Researcher: An arginine on a loop of the target, a DUF1488 domain-containing protein from Variovorax, sits ringed by aromatic and charged side chains from a nanobody binder.

The target is: MEYDRDSTRLSYHGWEIRSHLTSASFDGTVAAGAMLYFEEACQCHIISCRQFANAGDAIQAIETRASLWIDDRESHPRTSYVEPSLLS

The starting nanobody is: QVQLVESGGGLVQSGDSLRLSCTASGRTIDYDLMGWYRQAPGKRRELVADISKDGIATYADSVKGRFTISRDNTKDTVYLQMNSLKPEDTAVYYCNARAEETGEDYWGKGTQVTVSS

Predicted starting complex, target first:
Amino acid sequence: MEYDRDSTRLSYHGWEIRSHLTSASFDGTVAAGAMLYFEEACQCHIISCRQFANAGDAIQAIETRASLWIDDRESHPRTSYVEPSLLS
Amino acid sequence: QVQLVESGGGLVQSGDSLRLSCTASGRTIDYDLMGWYRQAPGKRRELVADISKDGIATYADSVKGRFTISRDNTKDTVYLQMNSLKPEDTAVYYCNARAEETGEDYWGKGTQVTVSS
Repeated sequence: MEYDRDSTRLSYHGWEIRSHLTSASFDGTVAAGAMLYFEEACQCHIISCRQFANAGDAIQAIETRASLWIDDRESHPRTSYVEPSLLS
Repeated sequence: QVQLVESGGGLVQSGDSLRLSCTASGRTIDYDLMGWYRQAPGKRRELVADISKDGIATYADSVKGRFTISRDNTKDTVYLQMNSLKPEDTAVYYCNARAEETGEDYWGKGTQVTVSS
């Protein structure tokens, strides 16, 4: 079975986190991103604006951020409807 | 008391760019997330983009590739560069910041962005 560290899929609470490398620099540092799928539809994208020493660290950081995003969405819905007149 | 002050909204034409900024002030606290949500009339408030203090950004699928989020941790300021604007981007844009220690969310009053065809 071929080892694939440049692209991963991780199941998390009904979501699928699809991670990948986005860039590599001459000094060996890399960046990564992910697409977060729910019910086979991409809902958001995660992009690292920083470089990491290696692909493993980059993917781990992205997966950690993705799982925190999913946990936060499921427990504290920031996307709930808010009637504008109720905000004043 | 924490206050988020937004700026940069306005009326533009399809294809134009706008840059939003938002500064959190009032307390010396750390924010693990800062970002932008938007709400069009009759619709749910939705994520546009957020960014962690470690520089990891999240974008809604509908804005990926057109919008870029960044932050300046020394000024507690978050920016949203909005390129290739479309009429469907029309909404009130709200700044959000989440306190690291407490998890408490703070919200701005919102800034109107209107994109005409």

Modeller: Every structure and binding outcome here is predicted from a modelled interface, and none is measured. That arginine is target Arg78. Elsewhere, the binder's CDR2 pairs with a target strand and lies against target helix residues Arg65 and Trp69. Numbering is sequential, without an antibody scheme.

Researcher: Binder Gly55, in CDR2, shares a backbone hydrogen bond with target Cys49. Does G55L leave binding unchanged?

Modeller: No, predicted binding goes up, and this variant becomes the parent for further swaps. The bond persists while contacts shift elsewhere, including a new backbone bond between binder Arg45 and target Thr79. Leucine adds no contact itself, so replacing flexible glycine may steady the loop.

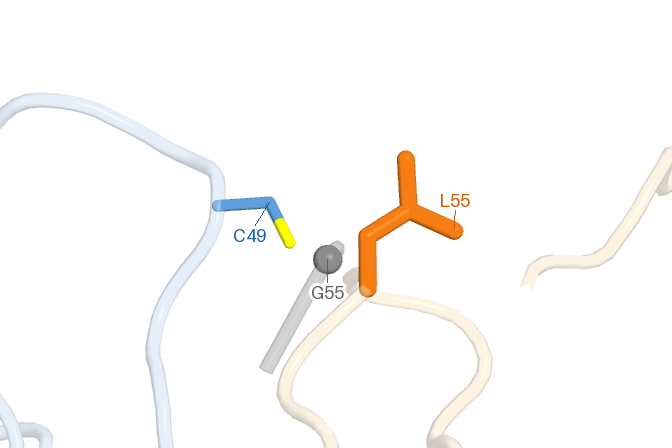
G55L beside target Cys49, with the old residue gray, the new orange and the target blue. Throughout, dashed lines are the polar contacts of just the one model drawn; the text goes by what most predictions agree on, which may be fewer bonds.

Researcher: In CDR3, Arg98 forms a salt bridge with target Asp72 but lies near the like-charged target Arg78. Gain, loss or no change from R98S?

Modeller: A large predicted loss, with no reliable placement of the binder. The bridge probably matters more than relief from repulsion.

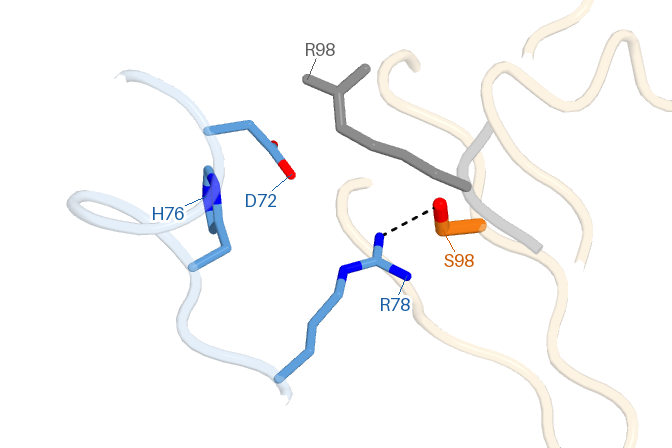
R98S with target Asp72, His76 and Arg78.

Researcher: The parent's Leu55 bonds to target Cys49 through the backbone. How should L55E affect complex formation?

Modeller: It is predicted to be about unaffected, so leucine stays. Glutamate keeps that bond, though a few framework contacts disappear. Such different side chains faring alike suggests that the benefit lies in replacing glycine.

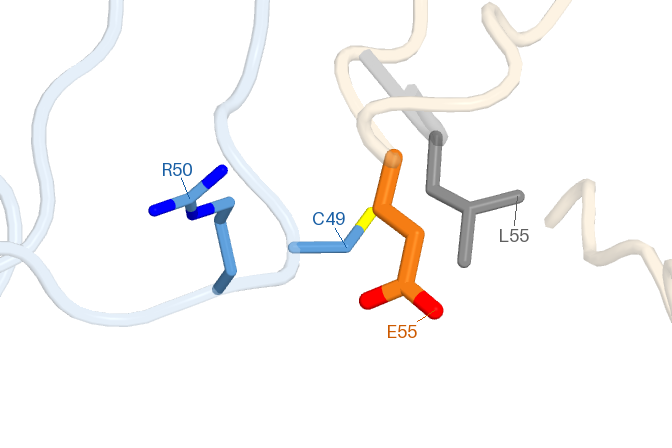
L55E with target Cys49 and Arg50.

Researcher: Next door in CDR2, Ile56 rests against target Ser48 and Arg65. Predict the consequence of I56V for target engagement.

Modeller: Probably stronger engagement, making this the parent. Valine touches the same residues, while binder Arg98 gains contact with target Asp72 and binder Leu55 loses its backbone bond. The smaller branched side chain may fit more easily.

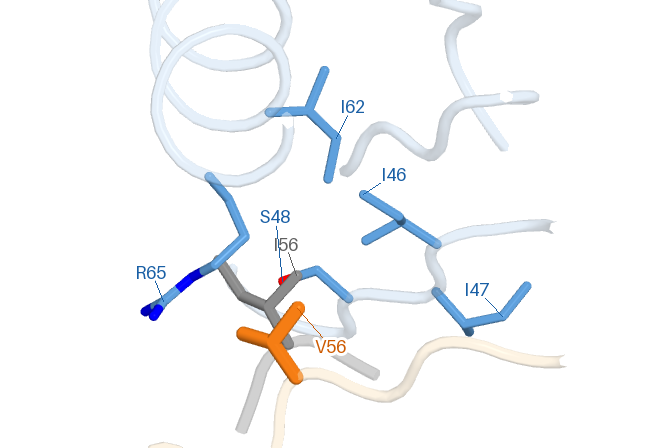
I56V with target Ile46, Ile47, Ser48, Ile62 and Arg65.

Researcher: Binder Val56 now meets target Ser48 and Arg65. Claim: the V56D variant and the parent bind about equally. True or false?

Modeller: True, as predicted, so valine stays. Aspartate keeps both contacts and adds a hydrogen bond to target Ser48 and a salt bridge with target Arg50. The cost of stripping water from its charge may cancel those gains.

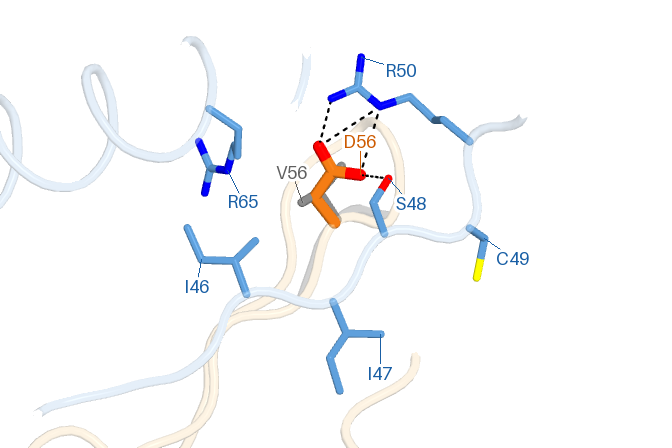
V56D with target residues including Ser48, Arg50 and Arg65.

Researcher: Asp32, in CDR1, has no lasting contact with the target. Tell me whether D32I affects binding.

Modeller: It seems to: predicted binding weakens sharply. Isoleucine makes no lasting contact either, but binder Arg45 loses a bond to target Arg78's backbone, and binder Arg98 its packing against target Asp72. Direct contacts don't explain this; the aspartate may support the binder's loop shape.

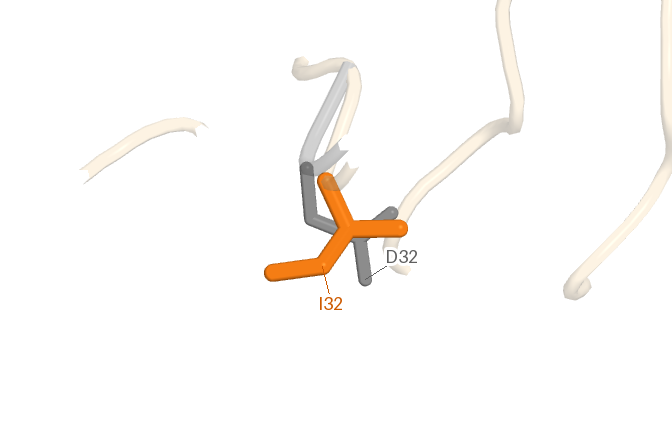
D32I, with the old binder overlaid on the new pose and no target residue close enough to draw.

Researcher: Thr58, in CDR2, nestles among target Cys44, Ile46 and Trp69, hydrogen bonding to the last. Does T58W leave binding unchanged?

Modeller: No, predicted binding falls steeply, and no dependable complex emerges. Tryptophan is probably too bulky for this space between strand and helix.

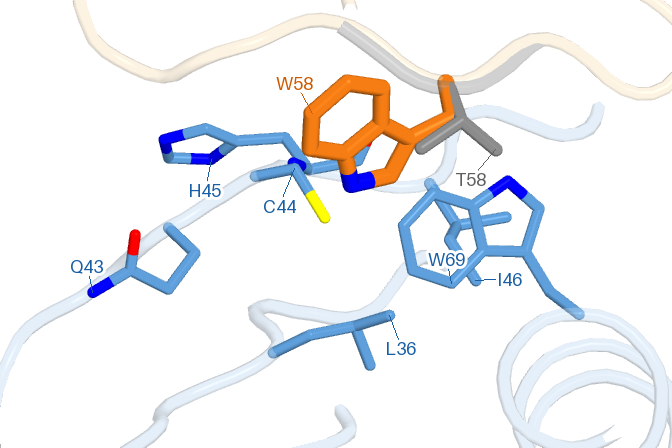
T58W overlaid on the parent's pose, with target residues including Cys44, Ile46 and Trp69.

Researcher: Back to binder Val56, against target Ser48 and Arg65. Gain, loss or no change from V56T?

Modeller: A predicted gain, and this becomes the parent. Threonine keeps both contacts and hydrogen bonds to target Ser48, while binder Asp105 gains contact with target His76. Aspartate also bonds to that serine, so threonine's advantage may be doing so uncharged and with valine's shape.

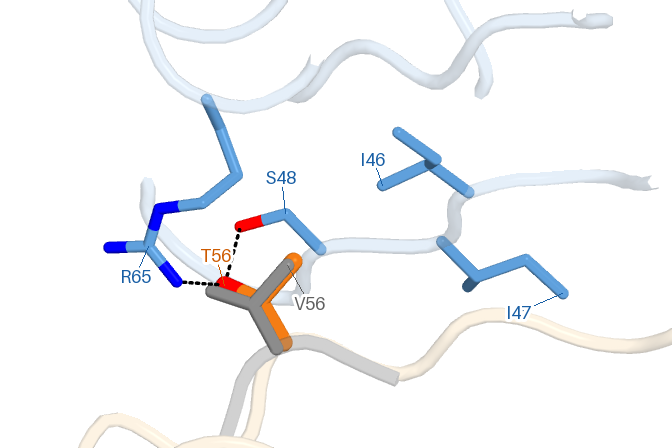
V56T with target Ile46, Ile47, Ser48 and Arg65.

Researcher: Binder Arg98 now both leans on and forms a salt bridge with target Asp72, still near target Arg78. Predict the outcome of R98G on complex formation.

Modeller: It is predicted to be strongly disfavoured, and the binder's position becomes uncertain. Like serine, glycine lacks the reach and charge for the bridge, which likely explains both losses.

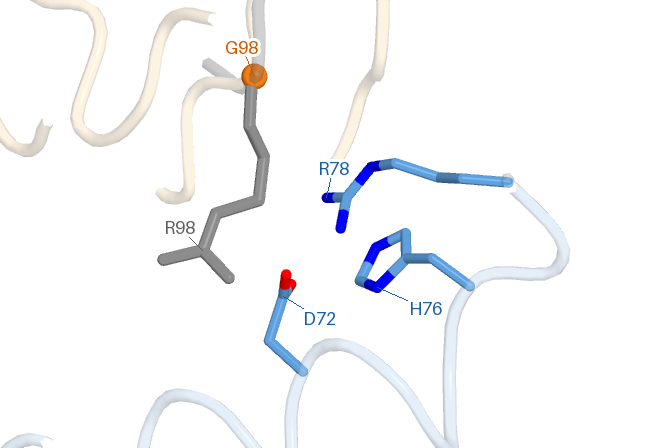
R98G overlaid on the parent's pose, with target Asp72, His76 and Arg78.

Researcher: Asp54, in CDR2, forms a salt bridge with target Arg65. What would D54I do to engagement?

Modeller: Much weaker engagement is expected. Isoleucine only grazes target Arg50. The bridge goes, as do binder Ser52's hydrogen bond to target Arg65 and some framework contacts. The aspartate may hold that arginine in place for its neighbours.

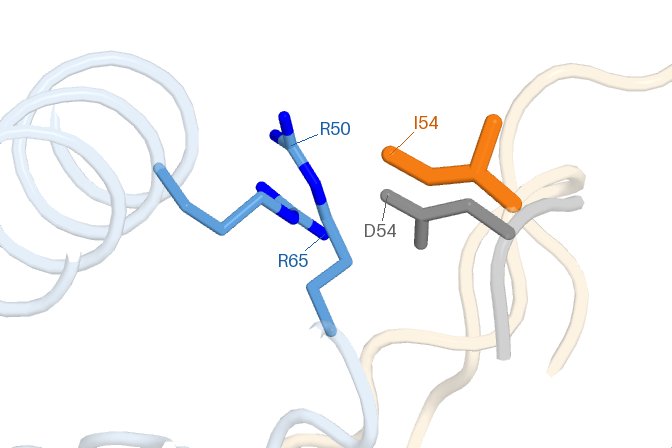
D54I with target Arg50 and Arg65.

Researcher: Asp50, also in CDR2, hydrogen bonds to target Trp69. Claim: the D50N variant and the parent bind about equally. True or false?

Modeller: False; the variant is predicted to bind far worse, with no trustworthy pose. Asparagine is similar in size and can still hydrogen bond, so the negative charge may be what matters at this arginine-rich site.

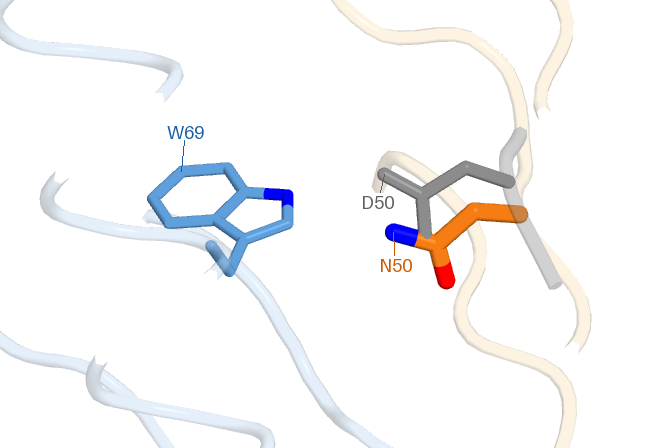
D50N with target Trp69.

Researcher: Leu33, in CDR1, just brushes target Asp72 and Arg78. Tell me whether L33H affects binding.

Modeller: It seems to: modelled binding weakens. Histidine brushes only target Arg78. Binder Tyr37 trades contact with target Thr79 for a hydrogen bond to that arginine, and binder Gly103 loses its bond to target His76. The polar ring may unsettle nearby packing.

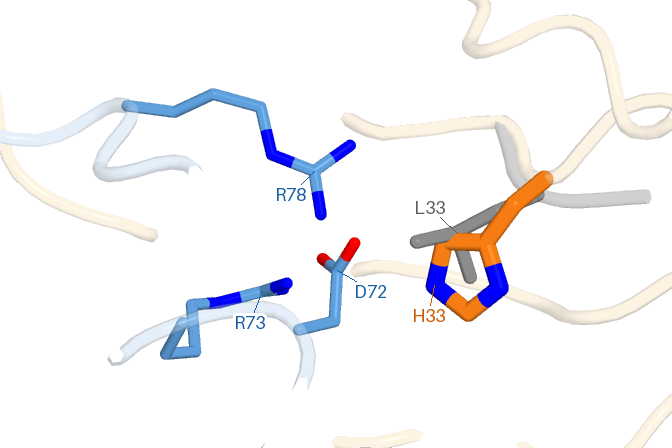
L33H with target Asp72, Arg73 and Arg78.

Researcher: Gly103, in CDR3, hydrogen bonds through its backbone to target His76. Does G103L leave binding unchanged?

Modeller: Yes, essentially unchanged in the prediction, so glycine stays. The bond survives, and binder Gln39 gains packing against target Val82. The added side chain seems to contribute little.

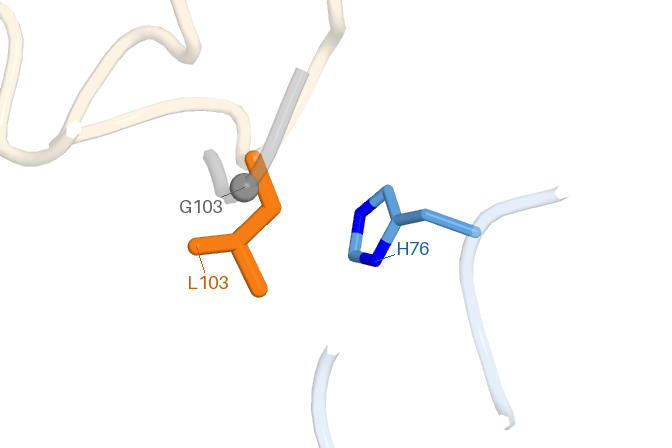
G103L with target His76.

Researcher: Tyr59, in CDR2, pairs backbones with target His45 and lies against target Ile47. Gain, loss or no change from Y59S?

Modeller: A predicted loss. Serine preserves the pairing but loses the contact with target Ile47, and binder Asp105 slips off target His76. Covering that hydrophobic strand residue probably adds something that backbone bonds alone cannot.

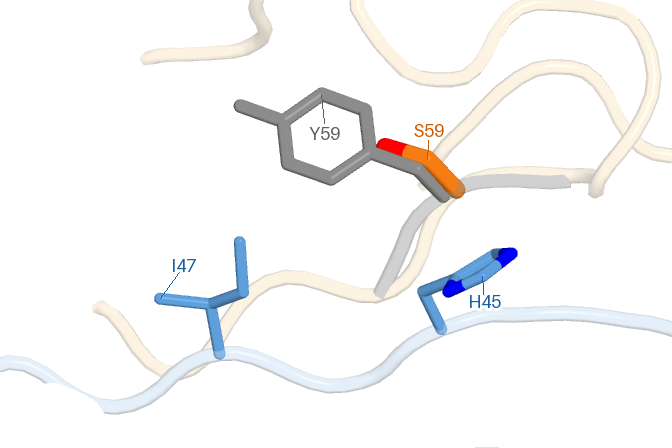
Y59S with target His45 and Ile47.

Researcher: Return to binder Asp50 and its hydrogen bond with target Trp69. Predict the outcome of D50R on complex formation.

Modeller: It is predicted to be heavily disfavoured, with no convincing arrangement of the pair. Arginine adds bulk and reverses the charge. Since neutral asparagine also fares badly, losing the carboxylate is the likely common cause.

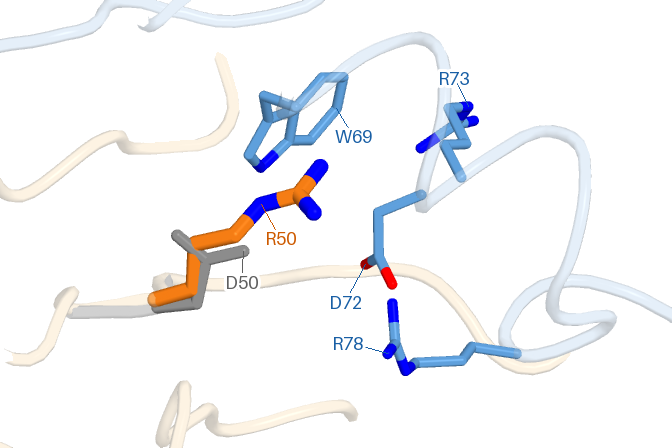
D50R overlaid on the parent's pose, with target Trp69, Asp72, Arg73 and Arg78.

Researcher: Ser52, in CDR2, hydrogen bonds to target Arg65. Predict the consequence of S52T for engagement.

Modeller: Probably no real change, so serine stays. Threonine rests against that arginine instead of bonding to it, and binder Gln39 and Asp105 each give up an interaction. The new packing may offset those losses.

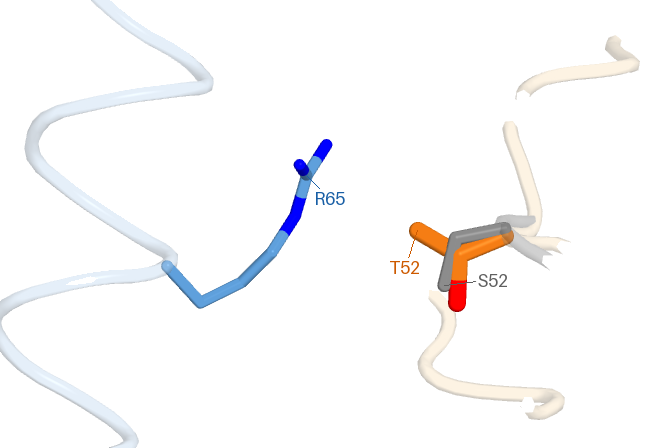
S52T with target Arg65.

Researcher: Binder Gly103 still has its backbone bond to target His76. Tell me whether G103K affects binding.

Modeller: It doesn't appear to in the prediction, and the parent stands. Lysine only skims target His76 and the bond is gone, suggesting that it is dispensable.

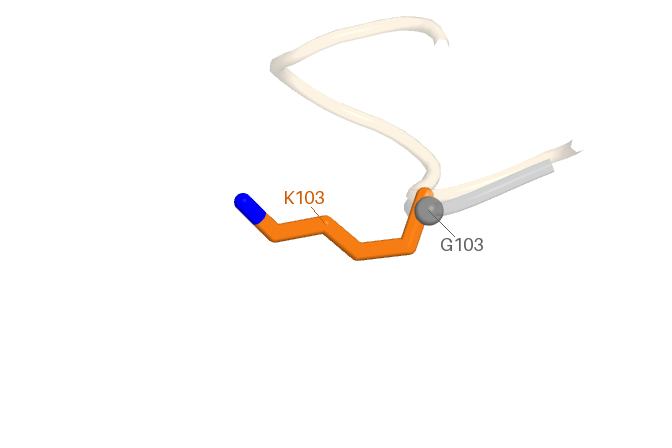
G103K, with no target residue close enough to draw.

Researcher: Which design comes out best overall?

Modeller: The one carrying G55L and I56T, the latter reached through valine. It is predicted to bind far better than the start, with a confidently modelled interface.

Its sequence is: QVQLVESGGGLVQSGDSLRLSCTASGRTIDYDLMGWYRQAPGKRRELVADISKDLTATYADSVKGRFTISRDNTKDTVYLQMNSLKPEDTAVYYCNARAEETGEDYWGKGTQVTVSS

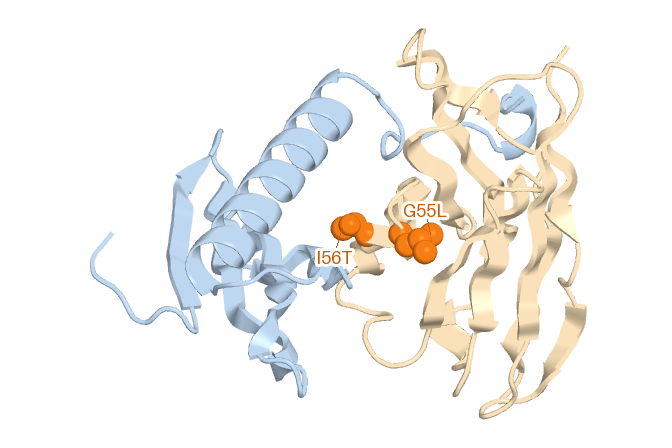
The final complex, with the target pale blue, the binder pale orange and the side chains changed by G55L and I56T as orange spheres.

Researcher: What does this target want from a binder?

Modeller: The predictions favour a CDR2 that pairs with the target strand through binder Ala57 and Tyr59, with the tyrosine covering target Ile47. On the binder, they prefer leucine or glutamate over glycine at 55, a small, branched hydrogen bonder at 56 and a compact residue at 58.

They also favour binder Asp50 facing target Trp69, binder Asp54 facing target Arg65, and binder Arg98 facing target Asp72. Binder Tyr37, Asn96, Asp105 and Trp107 surround target Arg78, though no swap tests them.

Binder positions 52 and 103 tolerate the swaps tried. The predictions argue against removing the binder's charges at 50, 54 or 98, crowding 58, trimming 59, or assuming that its Asp32 and Leu33 are free to change because they make so little contact.